Researcher: The target is Required for respiratory growth protein 7, mitochondrial, from Nectriaceae.

Target sequence: MSILFRGTQRASRRFRLPSKWGSTSIGVRHISKKKGQLPKPLELIYPESPNKGHSDLATFLDYVERTSLDKRTTVYRGTHYEYTVADTLSQYGFSLKRVGGASDRGMDLLGTWKLPSTSKTIKVILQCKAGLRSVGPMYVRELKGALAAAPPGWRGVDTLGLLVAEKPATKGVQRDMNSAEVALGYVSCSKEGELVQLLWNYKAQEMGLEGISVGVRHGVEGQEKKLVLMKRGKILPLLEKVTPEEQETSRIPVDG

Starting nanobody, numbered sequentially: QVQLQESGGGLVQPGGSLRLSCAASGDFDSINYVGWYRQAPGHQRELVAVKLRGSVTSYTESVKGRFTISRDNARKMVYLQMNSLKPEDTAVYYCNAFSWSDSGGTLRPDNYWGQGTQVTVSS

Co-folded model of the target and the binder:
């Protein structure tokens, strides 16, 4: 269930506004894009996390164990899903921090999307909807509101709003996103951490996604699909975490 | 329903390695993620590592770079490779499996635990 959406138009050229540079480590206009990371920390100020006890899936699960948080609650399901989404998308060049909590603000994750084949860094805000039901078009309006109300530094022309849910986007959602005058997209990510769908509108295309498309690579078992990003027919490599086991240690003598 | 049984614990010197195994019986294919927890004497049980059915893994900070979780679906096994062991790693290690089941359109958590295997790191 992958759909390739992209405009055929050439993306308009982005201006990088001059910034105050006073150090030898920074002095050329393309430096901020070489690391594949956020620009200087002062350009992206993250809202304070509502719970300092966790910051990723592992620390969240440890927090759950320490506090005996009930796994049947919507708090558990929502937080688990948000961290699952963040980790899943990190393989595709996203770098996300959870900022949700007691949120009726419509922002669960904030961060950047950087592709290895581009020099551009896209700021992203994500609204995550855990659960089995399809997300309706009203959530497109809610996401637009979240973009408009985003913290300073997150409302620029290079900020993309993403609606995230387990089910693929309905036709109504796709239509409303395509008609929006702001950069929007949709992520379908399972509760198991499998990316099922990634879509974006024309405004998002103009941000630095020109020539980028989404393809599908079938897995060994025939049911395991994997979305991949492509540029001009070539698959962009996924960013996978390195396992520490094979670094320096010789083989274990004990049979397992 | 899934049953879990750990093995591979034991006594090891600091700097040594162990590989823990967790054999699953029952419907392992329904499991969304697997994990290892540990509990040292006088401490609360803590998460060590988690692996989702996809490619997501996450580790507690104290074991990053030393421990590796893996899952073999064909053999219904979960492993924890532990390298560069320290006395602070001494604990009972528990295999954990977790699934979301669909009950009337509402996701319901099902959580499974093994009985644990002792790891002792002592000079």

Modeller: All structures and binding effects here are computed predictions, not measurements.

Researcher: What does V56L do in the nanobody's CDR2?

Modeller: It is predicted to impair binding. Val56 rests against the target's helical Asp87 and Thr88, whereas leucine keeps only Asp87. The neighbouring binder residue Ser55 also loses its hydrogen bond to target Gln91, so the longer side chain may sit poorly against this helix.

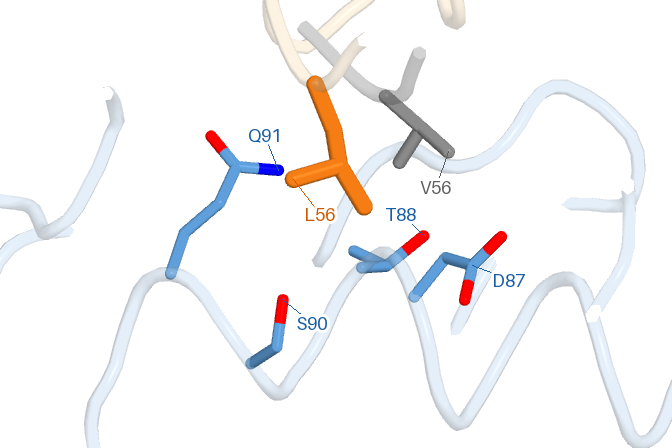
V56L beside target Asp87, Thr88 and Gln91, with the old side chain gray, the new one orange and target residues blue. Dashes in these pictures mark polar contacts in a single prediction; some don't hold up in repeat predictions, and the text doesn't count them.

Researcher: What about L52Y in CDR2 together with G105I in CDR3?

Modeller: The pair is predicted to impair binding severely. Leu52 lies against target Thr84 and Glu192, while Gly105 only grazes target Leu132. The variant has no reliable docked arrangement. Both edits add bulk, but their effects cannot be separated.

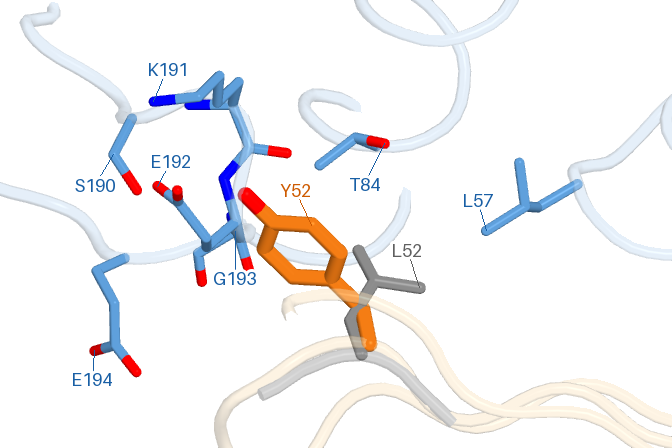
L52Y, with the variant overlaid on the earlier pose, near target Leu57, Thr84 and Glu192.

Researcher: And S55Y, in CDR2?

Modeller: That is predicted to impair binding. Serine hydrogen-bonds to target Gln91. Tyrosine instead reaches the target's Glu224 backbone and leans on Lys226, which apparently does not make up for the short polar link. The starting nanobody remains the best design so far.

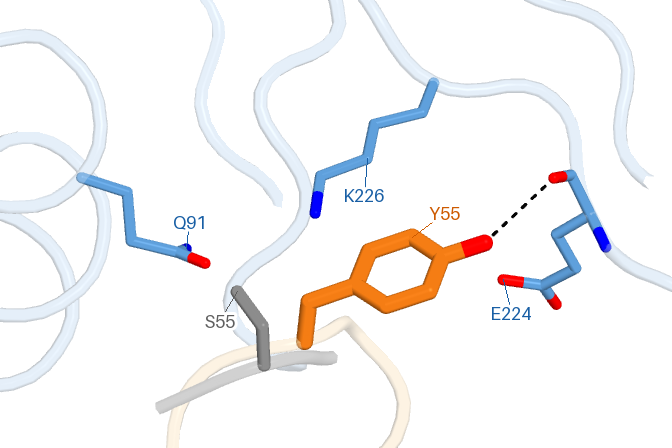
S55Y with target Gln91, Glu224 and Lys226.

Researcher: How does L107S fare in CDR3?

Modeller: It is predicted to improve binding and is carried forward. Leucine contacts target Arg77, Leu132 and Lys191, while serine just brushes Arg77. Meanwhile, binder Asp102 gains a salt bridge to Lys191. Removing a bulky hydrophobic group may let the loop settle among these charged residues.

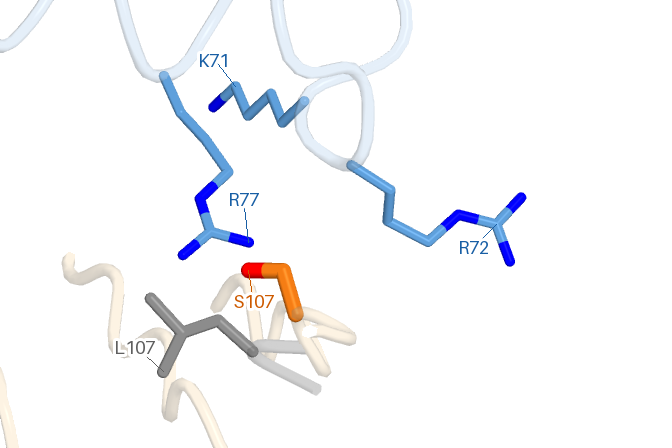
L107S, with the old binder overlaid on the new pose, near target Lys71, Arg72 and Arg77.

Researcher: What happens with S58N in CDR2?

Modeller: It is predicted to impair binding sharply. Ser58 nestles against target Leu57 and Ala58 and hydrogen-bonds to the Ala58 backbone. Asparagine still touches Ala58, but bonds to target Lys241 instead. Binder Leu47 and Val50 also lose their contacts with target Leu61 and Leu57, respectively, suggesting that the larger residue disturbs a snug hydrophobic patch.

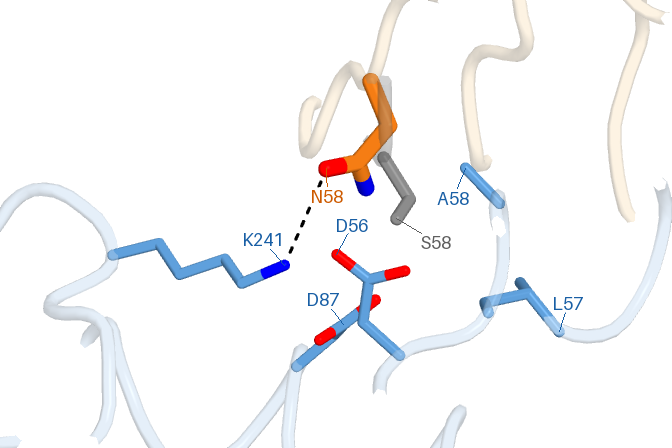
S58N with target Leu57, Ala58 and Lys241.

Researcher: Back in CDR3, what does S107A do?

Modeller: Predicted binding is essentially unchanged, so serine stays. Alanine sits more fully against target Arg77, without a net benefit. Small size seems to matter more here than the hydroxyl.

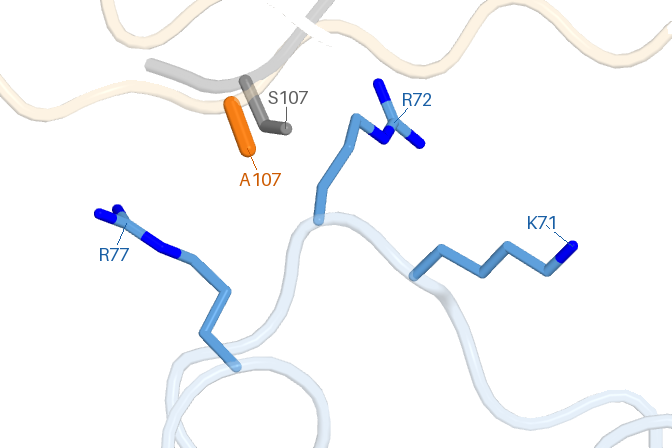
S107A near target Lys71, Arg72 and Arg77.

Researcher: And L52F combined with G105D?

Modeller: Together they are predicted to impair binding greatly. In the best design so far, Leu52 touches target Leu57, Thr84 and Glu192, and Gly105 has no stable partner. The variant yields no dependable pose. The ring could crowd the interface, or aspartate could disturb CDR3, but this pairing cannot tell us which.

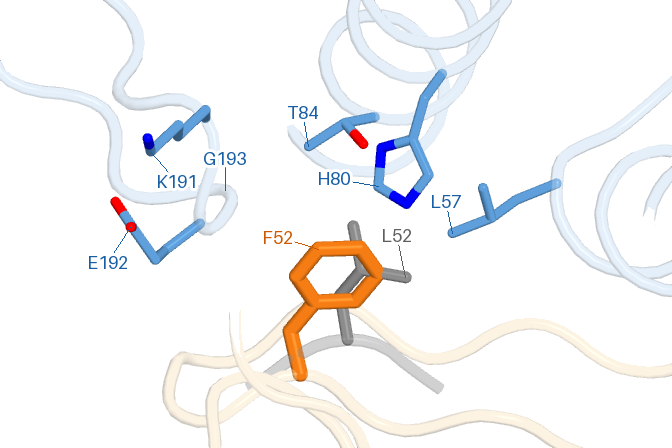
L52F among target Leu57, His80, Thr84 and Glu192.

Researcher: What comes of P109V in CDR3?

Modeller: This edit is predicted to improve binding, and it joins L107S in the best design so far. Proline contacts target Arg72 at this stage, while valine also reaches Lys71, plausibly lying along the hydrocarbon stems of both loop residues. Binder Phe98 gains contact with target Tyr76, and binder Tyr33 moves its hydrogen bond from Tyr76 to the Lys191 backbone. The gain comes despite the loss of binder Asp102's bridge to Lys191.

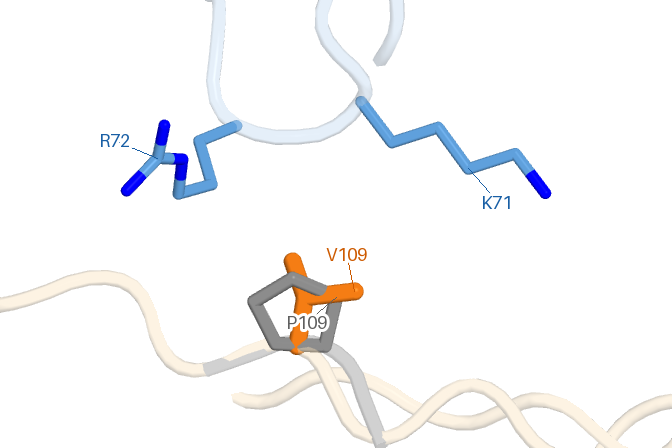
P109V against target Lys71 and Arg72.

Researcher: How does V109I compare?

Modeller: It leaves predicted binding about the same, and valine is retained. Isoleucine touches the same two target residues, although the pose moves and the new contacts of binder Tyr33 and Phe98 disappear. Either branched hydrophobic side chain seems to suit this spot.

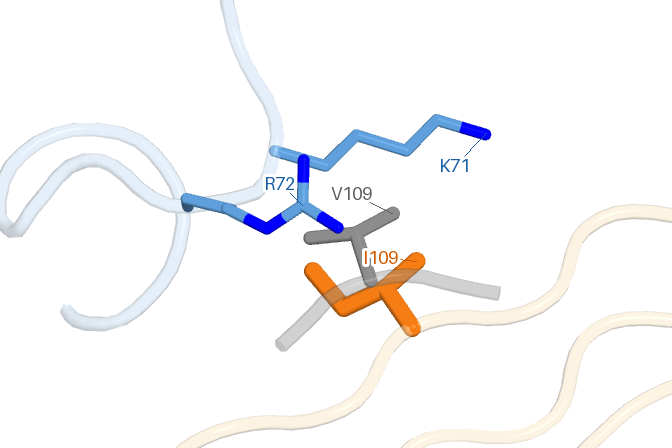
V109I against target Lys71 and Arg72.

Researcher: What about L52R on its own?

Modeller: It is predicted to impair binding drastically. Leucine's contacts with target Leu57, Thr84 and Glu192 give way to a complex that cannot be placed with confidence. Arginine might seem a natural partner for Glu192, but a long, charged side chain probably does not fit this partly hydrophobic space.

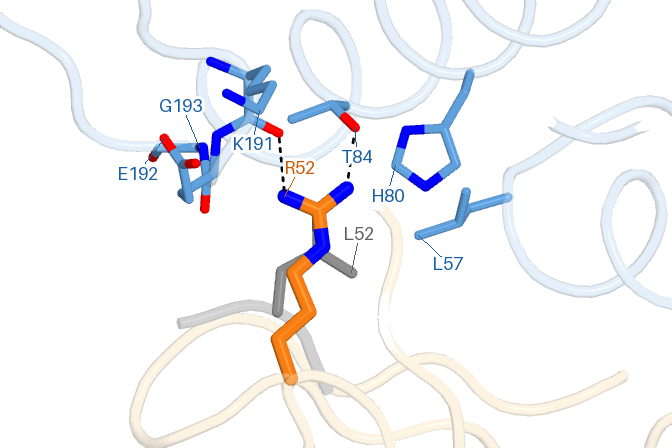
L52R among target Leu57, His80, Thr84 and Glu192.

Researcher: And G54R, nearby in CDR2?

Modeller: The variant is predicted to impair binding. Glycine makes a backbone-to-backbone hydrogen bond with target Glu192. Arginine spreads over Glu192, Gly193, Glu194 and Gly256 and forms a salt bridge with Glu224, but the backbone bond is gone. Glycine may allow a close approach that is worth more than those additions.

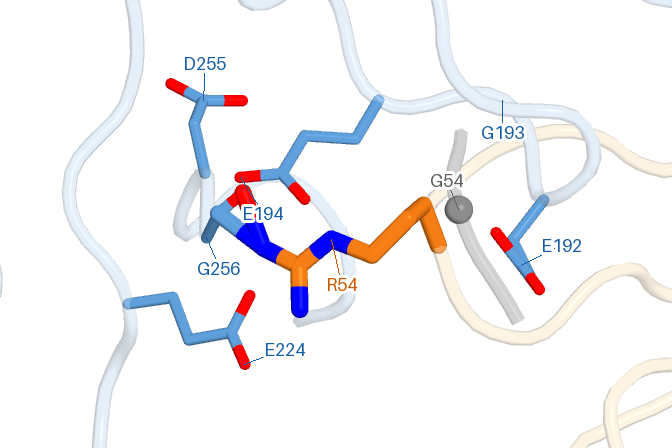
G54R with target Glu192, Gly193, Glu194, Glu224 and Gly256.

Researcher: What does N32V do in CDR1?

Modeller: It makes little difference to predicted binding and is not kept. Asparagine hydrogen-bonds to target Glu192, whereas valine rests on Lys191. Binder Arg53 gains a salt bridge to Glu192, which may offset the lost bond.

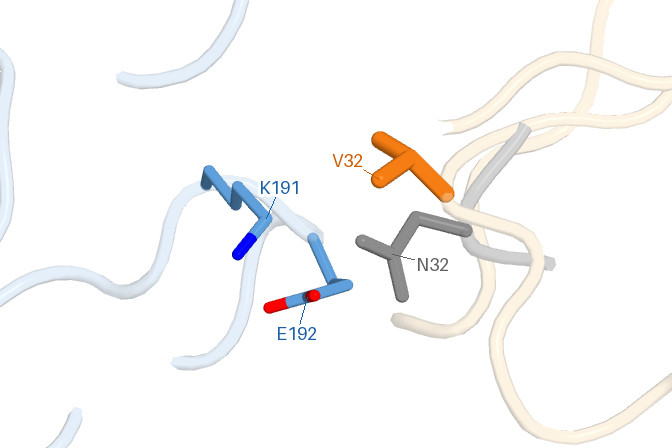
N32V, with the old binder overlaid on the new pose, beside target Lys191 and Glu192.

Researcher: What is the effect of L52A?

Modeller: It is predicted to impair binding, though less than arginine. Alanine keeps target Glu192 but loses Leu57 and Thr84, and the pose shifts. It probably underfills the space. Leucine's intermediate size looks well matched, which also fits the results for both aromatic variants, although those carry a second edit.

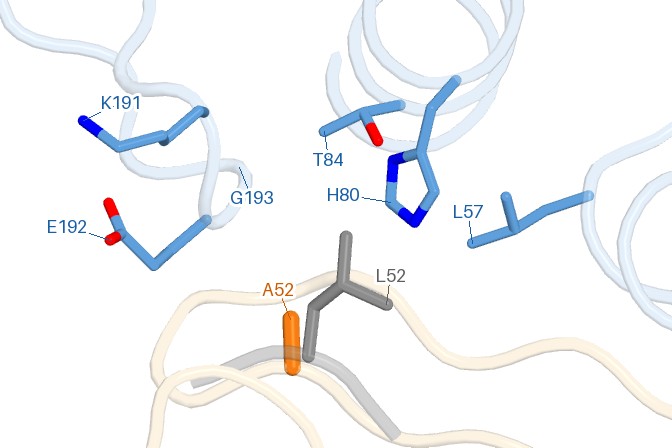
L52A among target Leu57, His80, Thr84 and Glu192.

Researcher: How about Y33E in CDR1 with F98V in CDR3?

Modeller: The two together are predicted to improve binding, and both are carried forward. Tyr33 lies against target His80 and bonds to the Lys191 backbone, while glutamate hydrogen-bonds to His80 itself. Phe98 contacts target Lys71 and Tyr76, whereas valine only skims Lys71. Binder Asp102 regains its bridge to Lys191, and binder Trp100 leaves target Arg77. Less bulk and an added negative charge may suit this basic region, but neither edit can be credited alone.

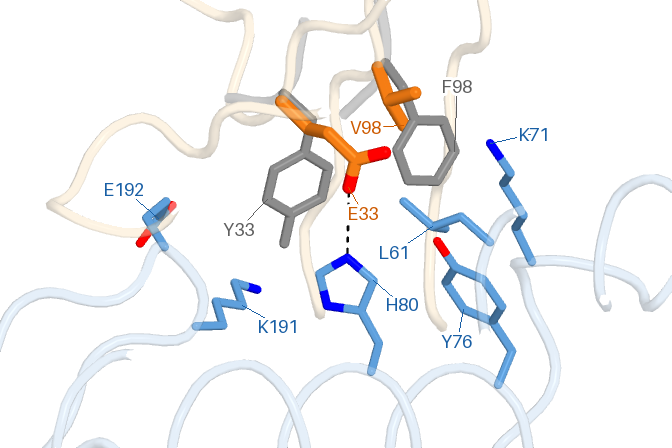
Y33E and F98V near target Lys71, Tyr76, His80 and Lys191.

Researcher: And D102R in CDR3?

Modeller: That reversal of charge is predicted to impair binding heavily. Aspartate bridges to target Arg77 and Lys191, despite lying near the like-charged Glu166. Arginine finds no lasting partner, the pose moves, and binder Ser107 loses its hydrogen bond to Arg77. Repulsion from the two basic target residues is a likely cause.

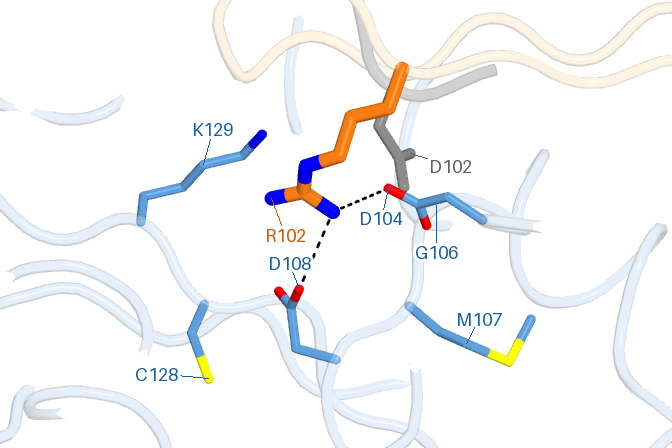
D102R, with the old binder overlaid on the new pose, near target Asp104, Asp108 and Lys129.

Researcher: Which design is best overall?

Modeller: The one carrying Y33E, F98V, L107S and P109V. It is predicted to improve binding greatly over the start, and its interface is modelled with confidence.

Final sequence: QVQLQESGGGLVQPGGSLRLSCAASGDFDSINEVGWYRQAPGHQRELVAVKLRGSVTSYTESVKGRFTISRDNARKMVYLQMNSLKPEDTAVYYCNAVSWSDSGGTSRVDNYWGQGTQVTVSS

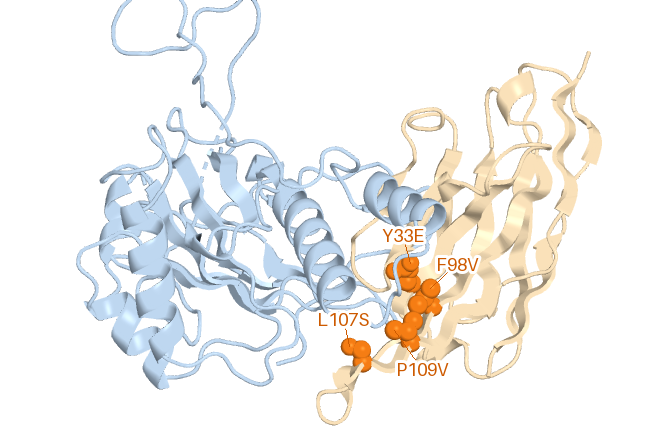
The final complex, with the target pale blue, the binder pale orange and side chains that differ from the start as orange spheres.

Researcher: So what does this target want from a binder?

Modeller: The predictions favor a closely fitting CDR2. Binder position 52 calls for a medium hydrophobic residue, leucine, against target Leu57, His80, Thr84 and Glu192. Around it, compact binder residues do best: Gly54 for the backbone bond to Glu192, Ser55 for Gln91, Val56 for Asp87 and Thr88, and Ser58 for Ala58. Binder Leu47 and Val50 cover the target's hydrophobic patch around Leu61, and binder Arg45 pairs with Glu65, though no edit tests those three.

In CDR3, the predictions favor an acidic residue at 102 facing target Arg77 and Lys191, a small one at 107, and valine or isoleucine at 109 against target Lys71 and Arg72. Binder Glu33, bonded to target His80, is favored as a pair with Val98.

They argue against enlarging the compact CDR2 residues, shrinking Leu52, placing arginine at 52 or 102, or keeping leucine at 107. Extra contacts are no sure gain when they replace a short, well-placed hydrogen bond.